# Fitting a Helical Minibinder to a Polyketide Cyclase/Dehydrase

A binder that covers a hydrophobic surface also displaces water from the polar groups around it, and must offer those groups new partners or pay for burying them. The target here, a polyketide cyclase/dehydrase from Bacteroidota, posed this problem: its site mixed leucine, proline, alanine and methionine with glutamines, aspartates and exposed loop backbone.

Target sequence: MKKLIQTTHTLQAPPHKVWAAISQATGVHDWLPVITACRVEDNQRICSTAQGEMHETILRVDHDHHLFQYAIDQQPLLPVENFVGTMQVRPHGEHTLLLWDGEFTLPDESQFPMVKQALEDLYAAGAQGLERISQ

The starting design was a 65-residue minibinder that met the site with its first helix.

Starting sequence: SEKFRKDVENALFYKQFKTQMAEGVYIKNLKAGMDPKEAFEKFREMMEEILRKYLEKLEEIVAAQ

Here is the predicted structure of the unmutated complex.
């Protein structure tokens, strides 16, 4: 069953610095807690976690609209498949409004409440990390 | 039961996921130059909350037997 998680975060940080942090794709290990290391080769982002490697395809880096989109081709963290994430940075006064969505297939529907909470927690922690490093 | 076992496994899985996040935040705060005492106190608070919610969830699951 296909699922969609949509989150919104207000960051006390300049939008251009937040976008710079997101669009520099290897930088994800600096602000997303579960990522311990990261490298990018062409449009492939390969990240390390305590549970194994995460392999992603970078689908869009839109500098005009501050939109970053990625597919997760392989990951060991959550029981989800066909994951596509979308991040968009918008101005919010002198600060930032971050939109972060996840779309995925969930083979075991009974796990949705747990997966939803885990993703919302992860995205909130990532938003806090971005706020911290984008001053 | 099957349901009970799955509920416990999901609760454990979520707790482990939250623990990895908290550990990651702690290490990243230190790398960013946060005061070591402050970084540890924030980490302690996160871990205490994770454990508290995990035990609450397990108690709910046991009570639903």
């Amino acid at each position: 069953m296909k699922k969609l998680i949509q989150t919104t975060h207000t960051l006390q940080a300049p939008p251009h610095k937040v976008w710079a942090a997101i669009s520099q794709a290897t930088g994800v290990h600096d602000w997303l807690p579960v990522i311990t290391a990261c490298r990018v080769e062409d449009n492939q982002r390969i990240c390390s976690t305590a549970q194994g490697e995460m392999h992603e395809t970078i689908l869009r880096v839109d500098h005009d609209h501050h939109l970053f989109q990625y597919a997760i081709d392989q990951q060991p963290l959550l029981p989800v498949e066909n994951f596509v994430g979308t991040m968009q940075v918008r101005p919010h006064g002198e600060h930032t409004l971050l939109l972060w969505d996840g779309e995925f297939t969930l083979p075991d529907e009974s796990q949705f409440p747990m997966v939803k909470q885990a993703l919302e927690d992860l995205y909130a922690a990532g938003a806090q990390g971005l706020e911290r490093i984008s001053q | 039961s099957e349901k009970f076992r799955k509920d416990v496994e999901n609760a454990l899985f979520y707790k482990q996921f939250k623990t990895q996040m908290a550990e990651g935040v702690y290490i990243k705060n230190l790398k960013a130059g946060m005061d070591p005492k402050e970084a540890f106190e924030k980490f302690r608070e996160m871990m205490e909350e994770i454990l508290r919610k995990y035990l609450e969830k397990l108690e709910e699951i046991v009570a639903a037997q």

All structures and outcomes were computed, so statements about binding describe predicted interfaces without experimental support. Each trial introduced a mutation into the best design so far, called the template, and was judged against it.

## Trial 1: p.Asn10Phe

The mutation p.Asn10Phe lowered predicted affinity. Binder Asn10 had lain against target Gln111 and hydrogen-bonded to it. Phenylalanine reached target Pro79, Gln111 and Met114 but could not keep the bond, and the binder's Phe13 lost its contact with Met114. The added nonpolar surface apparently did not repay these losses.

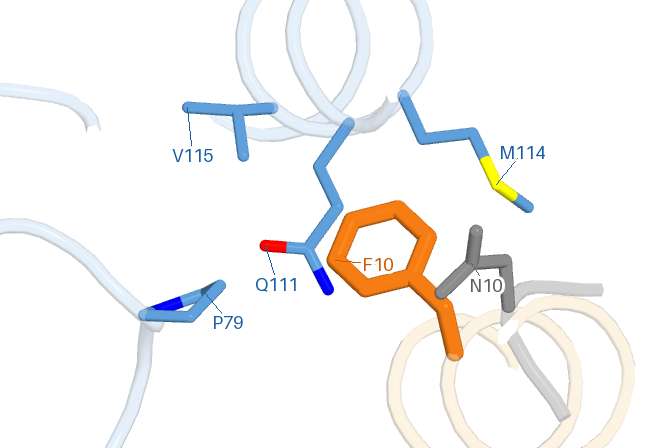
The binder mutation p.Asn10Phe is shown with the old side chain gray, the new one orange, and target Pro79, Gln111, Met114 and Val115 blue. Throughout, dashed lines are the polar contacts of just the one model drawn; the description keeps to bonds found in a majority of the models.

## Trial 2: p.Lys28Ala

With p.Lys28Ala, the modelled interaction got weaker. The binder's lysine had donated hydrogen bonds to the backbone of target His29, Pro33 and Ile35 while resting on Asp30 and Pro33. Alanine made no lasting contact. A long side chain ending in an ammonium group suits exposed carbonyls, which probably explains why a methyl group was a poor substitute.

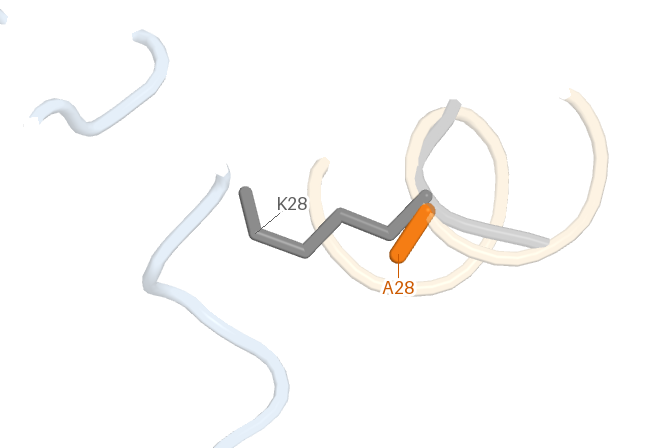
The site of p.Lys28Ala is shown with the old binder superimposed on the new pose and no target residue near enough to draw.

## Trial 3: p.Ala63Glu

Predicted affinity was essentially unchanged by p.Ala63Glu. This position lay on the binder's second helix, where neither alanine nor glutamate engaged the target consistently. The mutation was not retained.

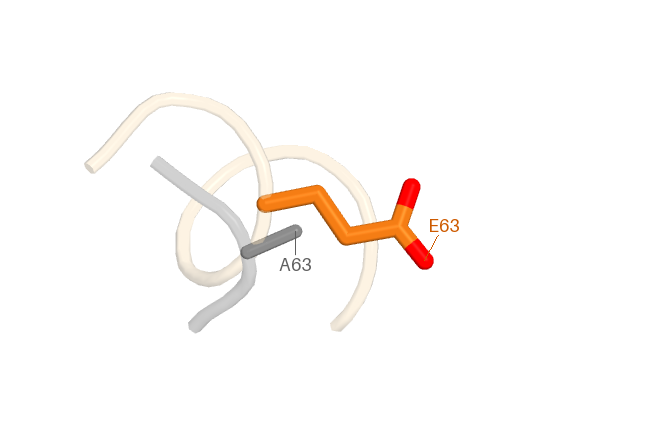
The site of p.Ala63Glu is shown, with no target residue within drawing distance.

## Trial 4: p.Phe17Val

The mutation p.Phe17Val was predicted to destabilize the complex severely. The ring of binder Phe17 had sat among target Leu77, Leu78, Ala118 and Leu122, bridging a loop and a helix. The valine variant could not be placed reliably on the target, so its contacts were uncertain. Although hydrophobic, valine was probably too short to span this patch, and its branching also suits helices poorly.

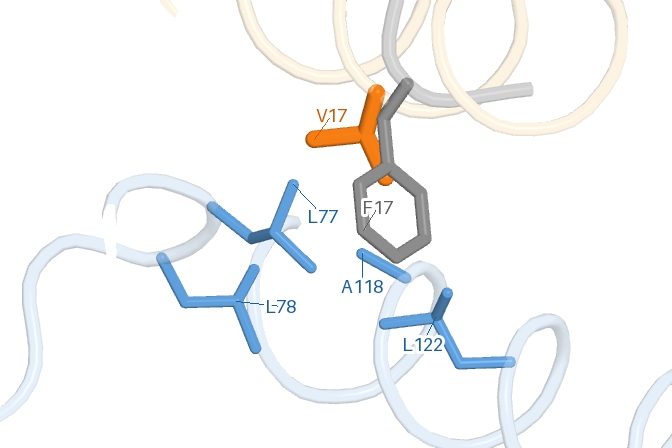
The mutation p.Phe17Val appears with target Leu77, Leu78, Ala118 and Leu122.

## Trial 5: p.Gly24Asn

The modelled interface deteriorated with p.Gly24Asn. Binder Gly24 had only grazed target Pro33, whereas asparagine rested on Val34 and hydrogen-bonded to the backbone of Val34 and Ala50. Elsewhere, however, binder Met21 lost its packing against target Asp121 and Leu122, as did binder Lys18 against Asp121. Accommodating the new side chain may have shifted the helix at a cost greater than the local gain.

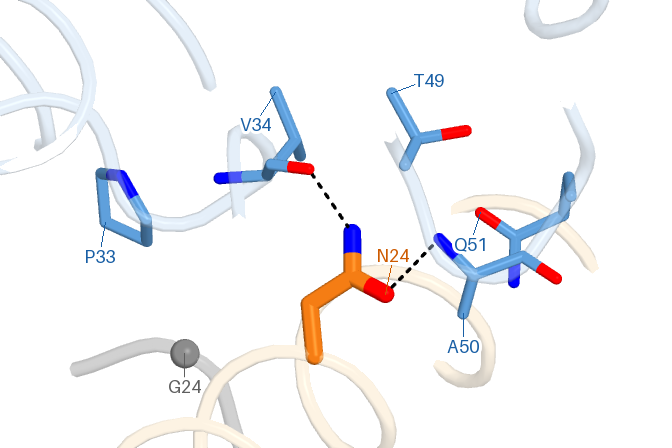
Target Pro33, Val34, Ala50 and Gln51 are drawn around p.Gly24Asn.

## Trial 6: p.Lys6Arg

The mutation p.Lys6Arg was expected neither to help nor to hurt. Arginine preserved the salt bridge that lysine had made with target Asp108, suggesting that either cation served. The starting design remained the template.

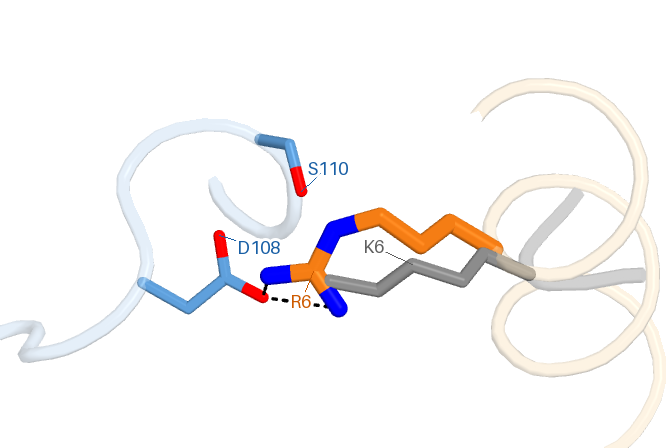
The mutation p.Lys6Arg is shown beside target Asp108 and Ser110.

## Trial 7: p.Ala32Glu

After p.Ala32Glu, the modelled interaction was about as strong as before. Alanine had scarcely reached target Arg132, and glutamate formed a salt bridge with it. Meanwhile, binder Lys28 lost its hydrogen bond to target His29 and its contact with Asp30. These changes may have cancelled, or the ion pair may have offered little over hydration, and the mutation was set aside.

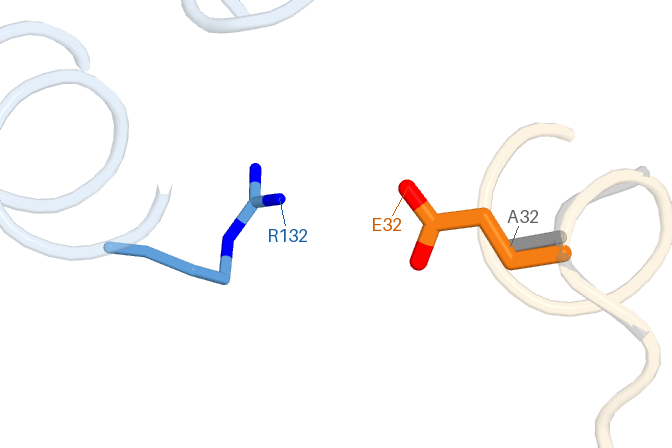
The mutation p.Ala32Glu is shown with target Arg132, the old binder overlaid on the new pose.

## Trial 8: p.Asn10Asp

The mutation p.Asn10Asp left predicted affinity about the same. Aspartate, nearly identical to asparagine in shape, kept both the hydrogen bond and the packing with target Gln111. The position seemed to tolerate a negative charge, but the template kept its asparagine.

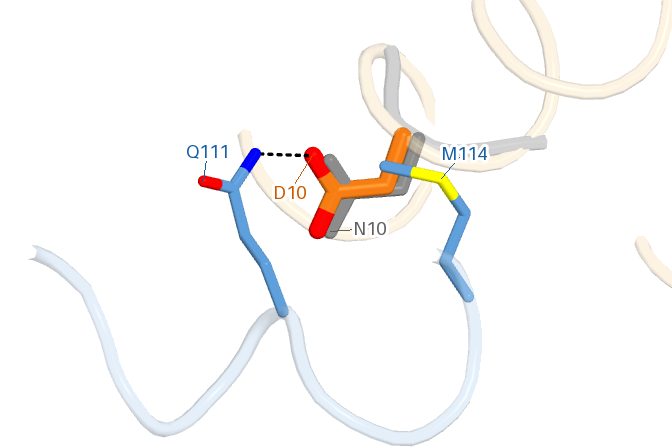
Target Gln111 and Met114 are drawn beside p.Asn10Asp.

## Trial 9: p.Gln20Ala

With p.Gln20Ala, the modelled interface improved greatly, and this variant became the template. Binder Gln20 had brushed target Pro33, Ala50, Gln51 and Leu77 without settling against any of them. Alanine packed directly against Gln51. Binder Glu23 now contacted target Ala50 and hydrogen-bonded to Gln51, while binder Asn10 gained a bond to the backbone of target Ser110.

Some packing was lost, between binder Lys18 and Met21 and target Asp121, and between binder Val25 and target Pro33. Removing a long polar side chain that lacked a good partner plausibly let the helix seat better overall.

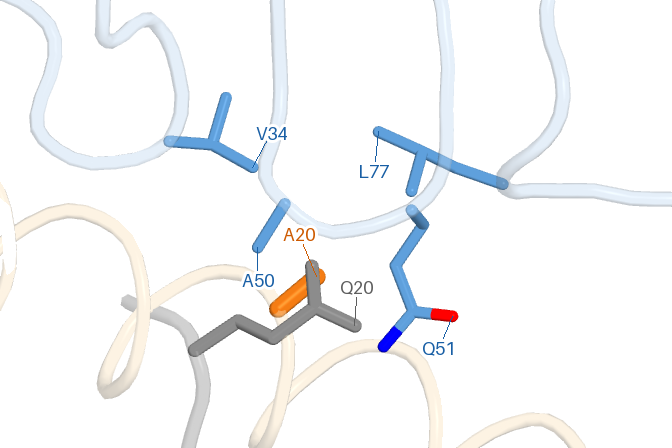
The mutation p.Gln20Ala appears with target Val34, Ala50, Gln51 and Leu77.

## Trial 10: p.Ala20Tyr

Predicted affinity was lower with p.Ala20Tyr than with the new template. Tyrosine kept the contact with target Gln51 and added Leu77, and binder Phe13 and Tyr14 gained packing on target Leu78 and Asp121, respectively. Yet binder Glu23 parted from target Ala50, Tyr14 from target Met114, and binder Asn10 lost its bond to target Gln111. Like glutamine, tyrosine may have been too large for the best seating, so alanine stayed.

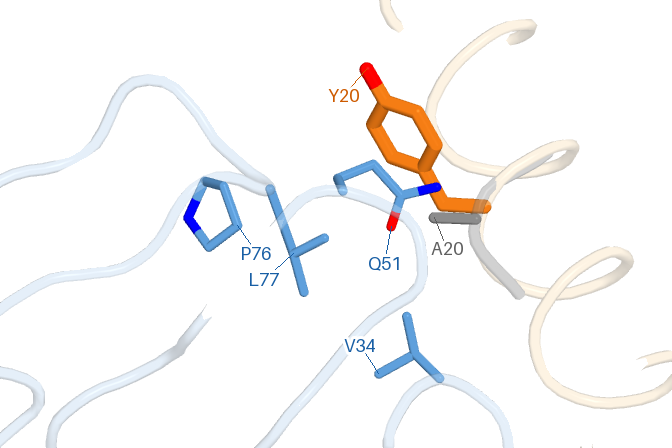
Target Val34, Gln51, Pro76 and Leu77 are drawn around p.Ala20Tyr.

## Trial 11: p.Tyr14Asp

The mutation p.Tyr14Asp was expected to hurt binding badly. Binder Tyr14 had lain across target Met114, Gln117 and Ala118 and hydrogen-bonded to Asp121. Aspartate made only marginal contact with Met114. The salt bridge from binder Lys18 to Asp121 also disappeared, along with the contact of binder Lys28 with target Thr36. Loss of the ring and its hydroxyl was the likely cause, perhaps compounded by repulsion from Asp121.

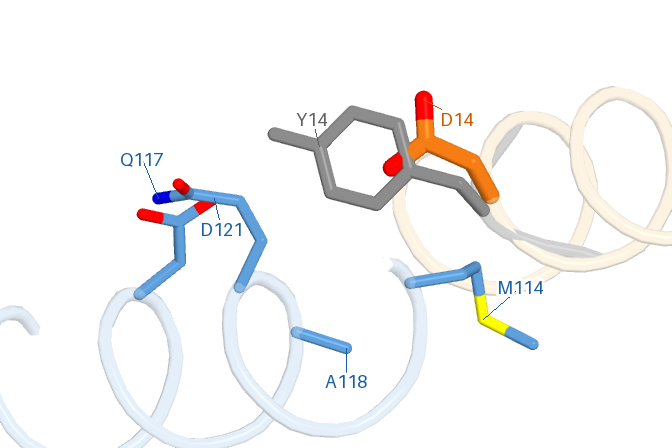
The mutation p.Tyr14Asp is shown with target Met114, Gln117, Ala118 and Asp121.

## Trial 12: p.Asn10Val

The modelled interaction got weaker with p.Asn10Val. In this template, binder Asn10 hydrogen-bonded to target Gln111 and the backbone of Ser110. Valine touched Gln111 and Met114, but its side chain could form neither bond. Because valine is close to asparagine in size, lost polarity seemed a better explanation than bulk.

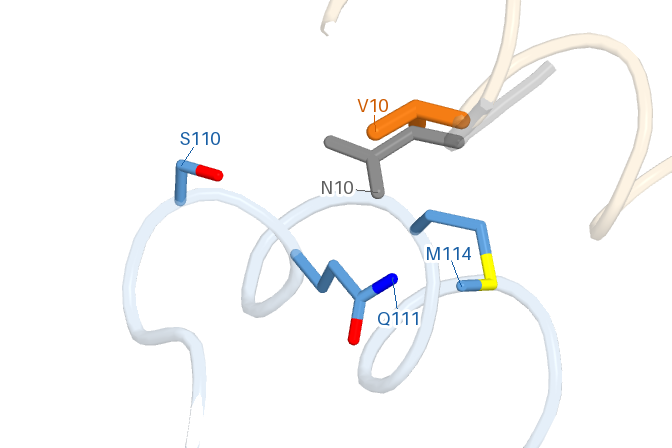
Target Ser110, Gln111 and Met114 are drawn beside p.Asn10Val.

## Trial 13: p.Asn10Leu

With p.Asn10Leu, predicted affinity was much lower. Leucine retained only the packing against target Gln111, while binder Lys28 gained a bond to the backbone of target Pro33 and lost contact with Thr36. The missing hydrogen bonds at position 10 probably mattered again, although the contacts did not clearly explain why leucine fared worse than valine.

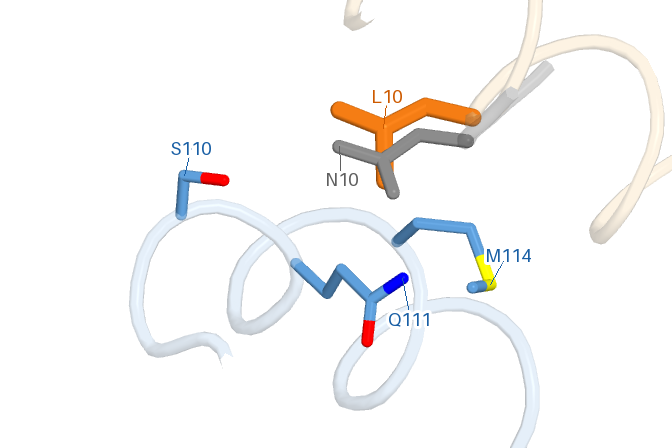
The mutation p.Asn10Leu appears with target Ser110, Gln111 and Met114.

## Trial 14: p.Phe13Met

The mutation p.Phe13Met was predicted to stabilize the complex, and it joined p.Gln20Ala in the template. Both side chains lay against target Pro79 and Met114, so the contacts alone did not account for the gain. Flexible methionine may have followed this surface more closely than a rigid ring could.

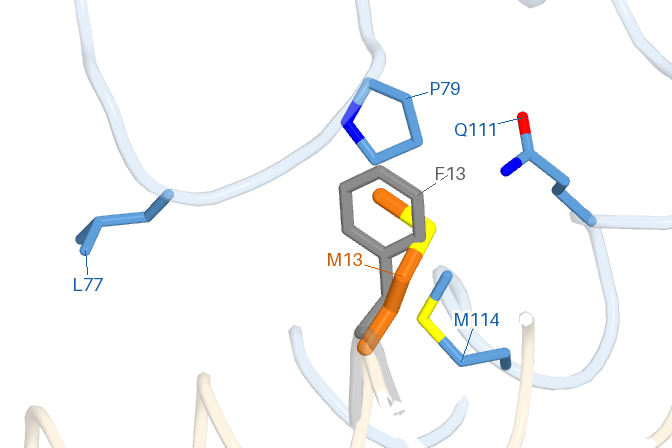
Target Leu77, Pro79, Gln111 and Met114 are drawn around p.Phe13Met.

## Trial 15: p.Lys31Gln

The modelled interface held steady with p.Lys31Gln. Binder Lys31 had hydrogen-bonded to the backbone of target Thr36, which glutamine only skimmed. That bond apparently contributed little, and the template was left as it was.

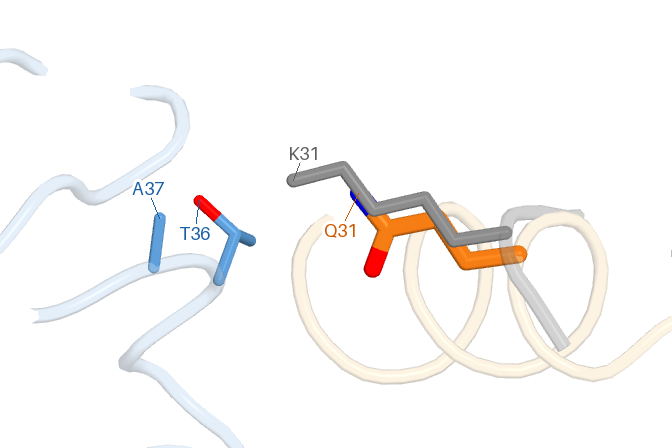
The mutation p.Lys31Gln is shown beside target Thr36 and Ala37.

## Trial 16: p.Tyr14Asn

The mutation p.Tyr14Asn made the modelled interaction far weaker. Asparagine still met target Met114 but no longer engaged Gln117, Ala118 or Asp121. Binder Met21 also lost target Leu122, and binder Lys28 lost its packing on target Ile35 and Thr36. Since neutral asparagine suffered heavily too, charge repulsion was unlikely to be the whole explanation for aspartate; both lacked tyrosine's reach and aromatic surface.

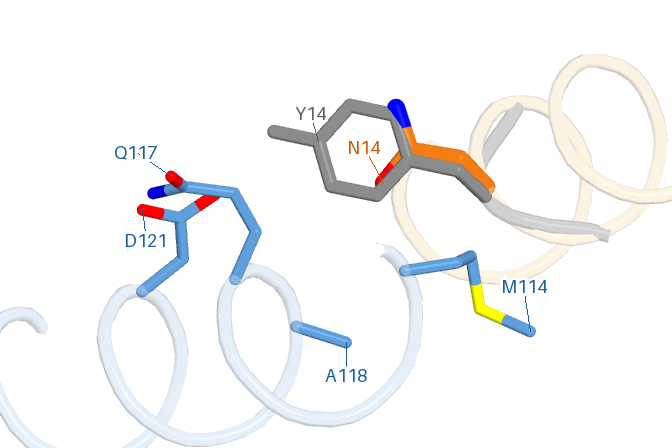
The mutation p.Tyr14Asn appears with target Met114, Gln117, Ala118 and Asp121.

## The resulting design and the preferences of the site

The best design carried p.Phe13Met/p.Gln20Ala. Its interface was modelled with confidence, and its predicted affinity was far higher than that of the starting design.

Final sequence: SEKFRKDVENALMYKQFKTAMAEGVYIKNLKAGMDPKEAFEKFREMMEEILRKYLEKLEEIVAAQ

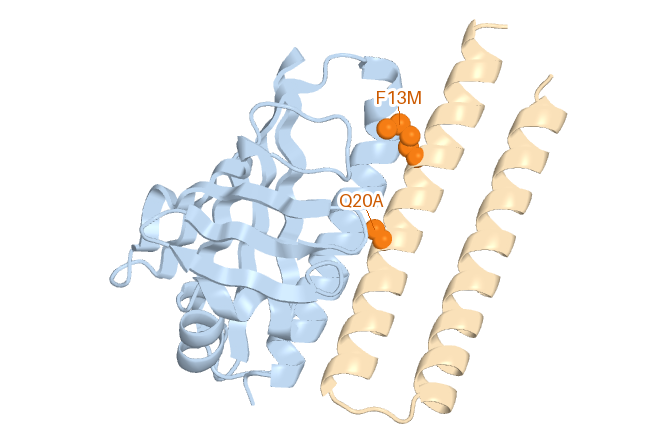
The whole final complex is shown with the target pale blue, the binder pale orange, and the side chains changed by p.Phe13Met/p.Gln20Ala as orange spheres.

The predictions favored a binder helix anchored by large aromatic side chains: Phe17 on the target's leucine-rich patch, and Tyr14 along the target helix with a hydrogen bond to Asp121. Beside these anchors, they preferred methionine to phenylalanine at binder position 13, and small residues facing the target's loops, with alanine at 20 and glycine at 24.

On either side of this core, they favored a short hydrogen-bonding residue, asparagine or aspartate, at binder position 10, and lysine at 28 to reach the target backbone. Binder positions 6, 31, 32 and 63 tolerated the substitutions tried. The changes to avoid, according to the models, were shortening residues 14, 17 or 28, making position 10 hydrophobic, and adding bulk at 20 or 24, even where the larger side chain made new contacts.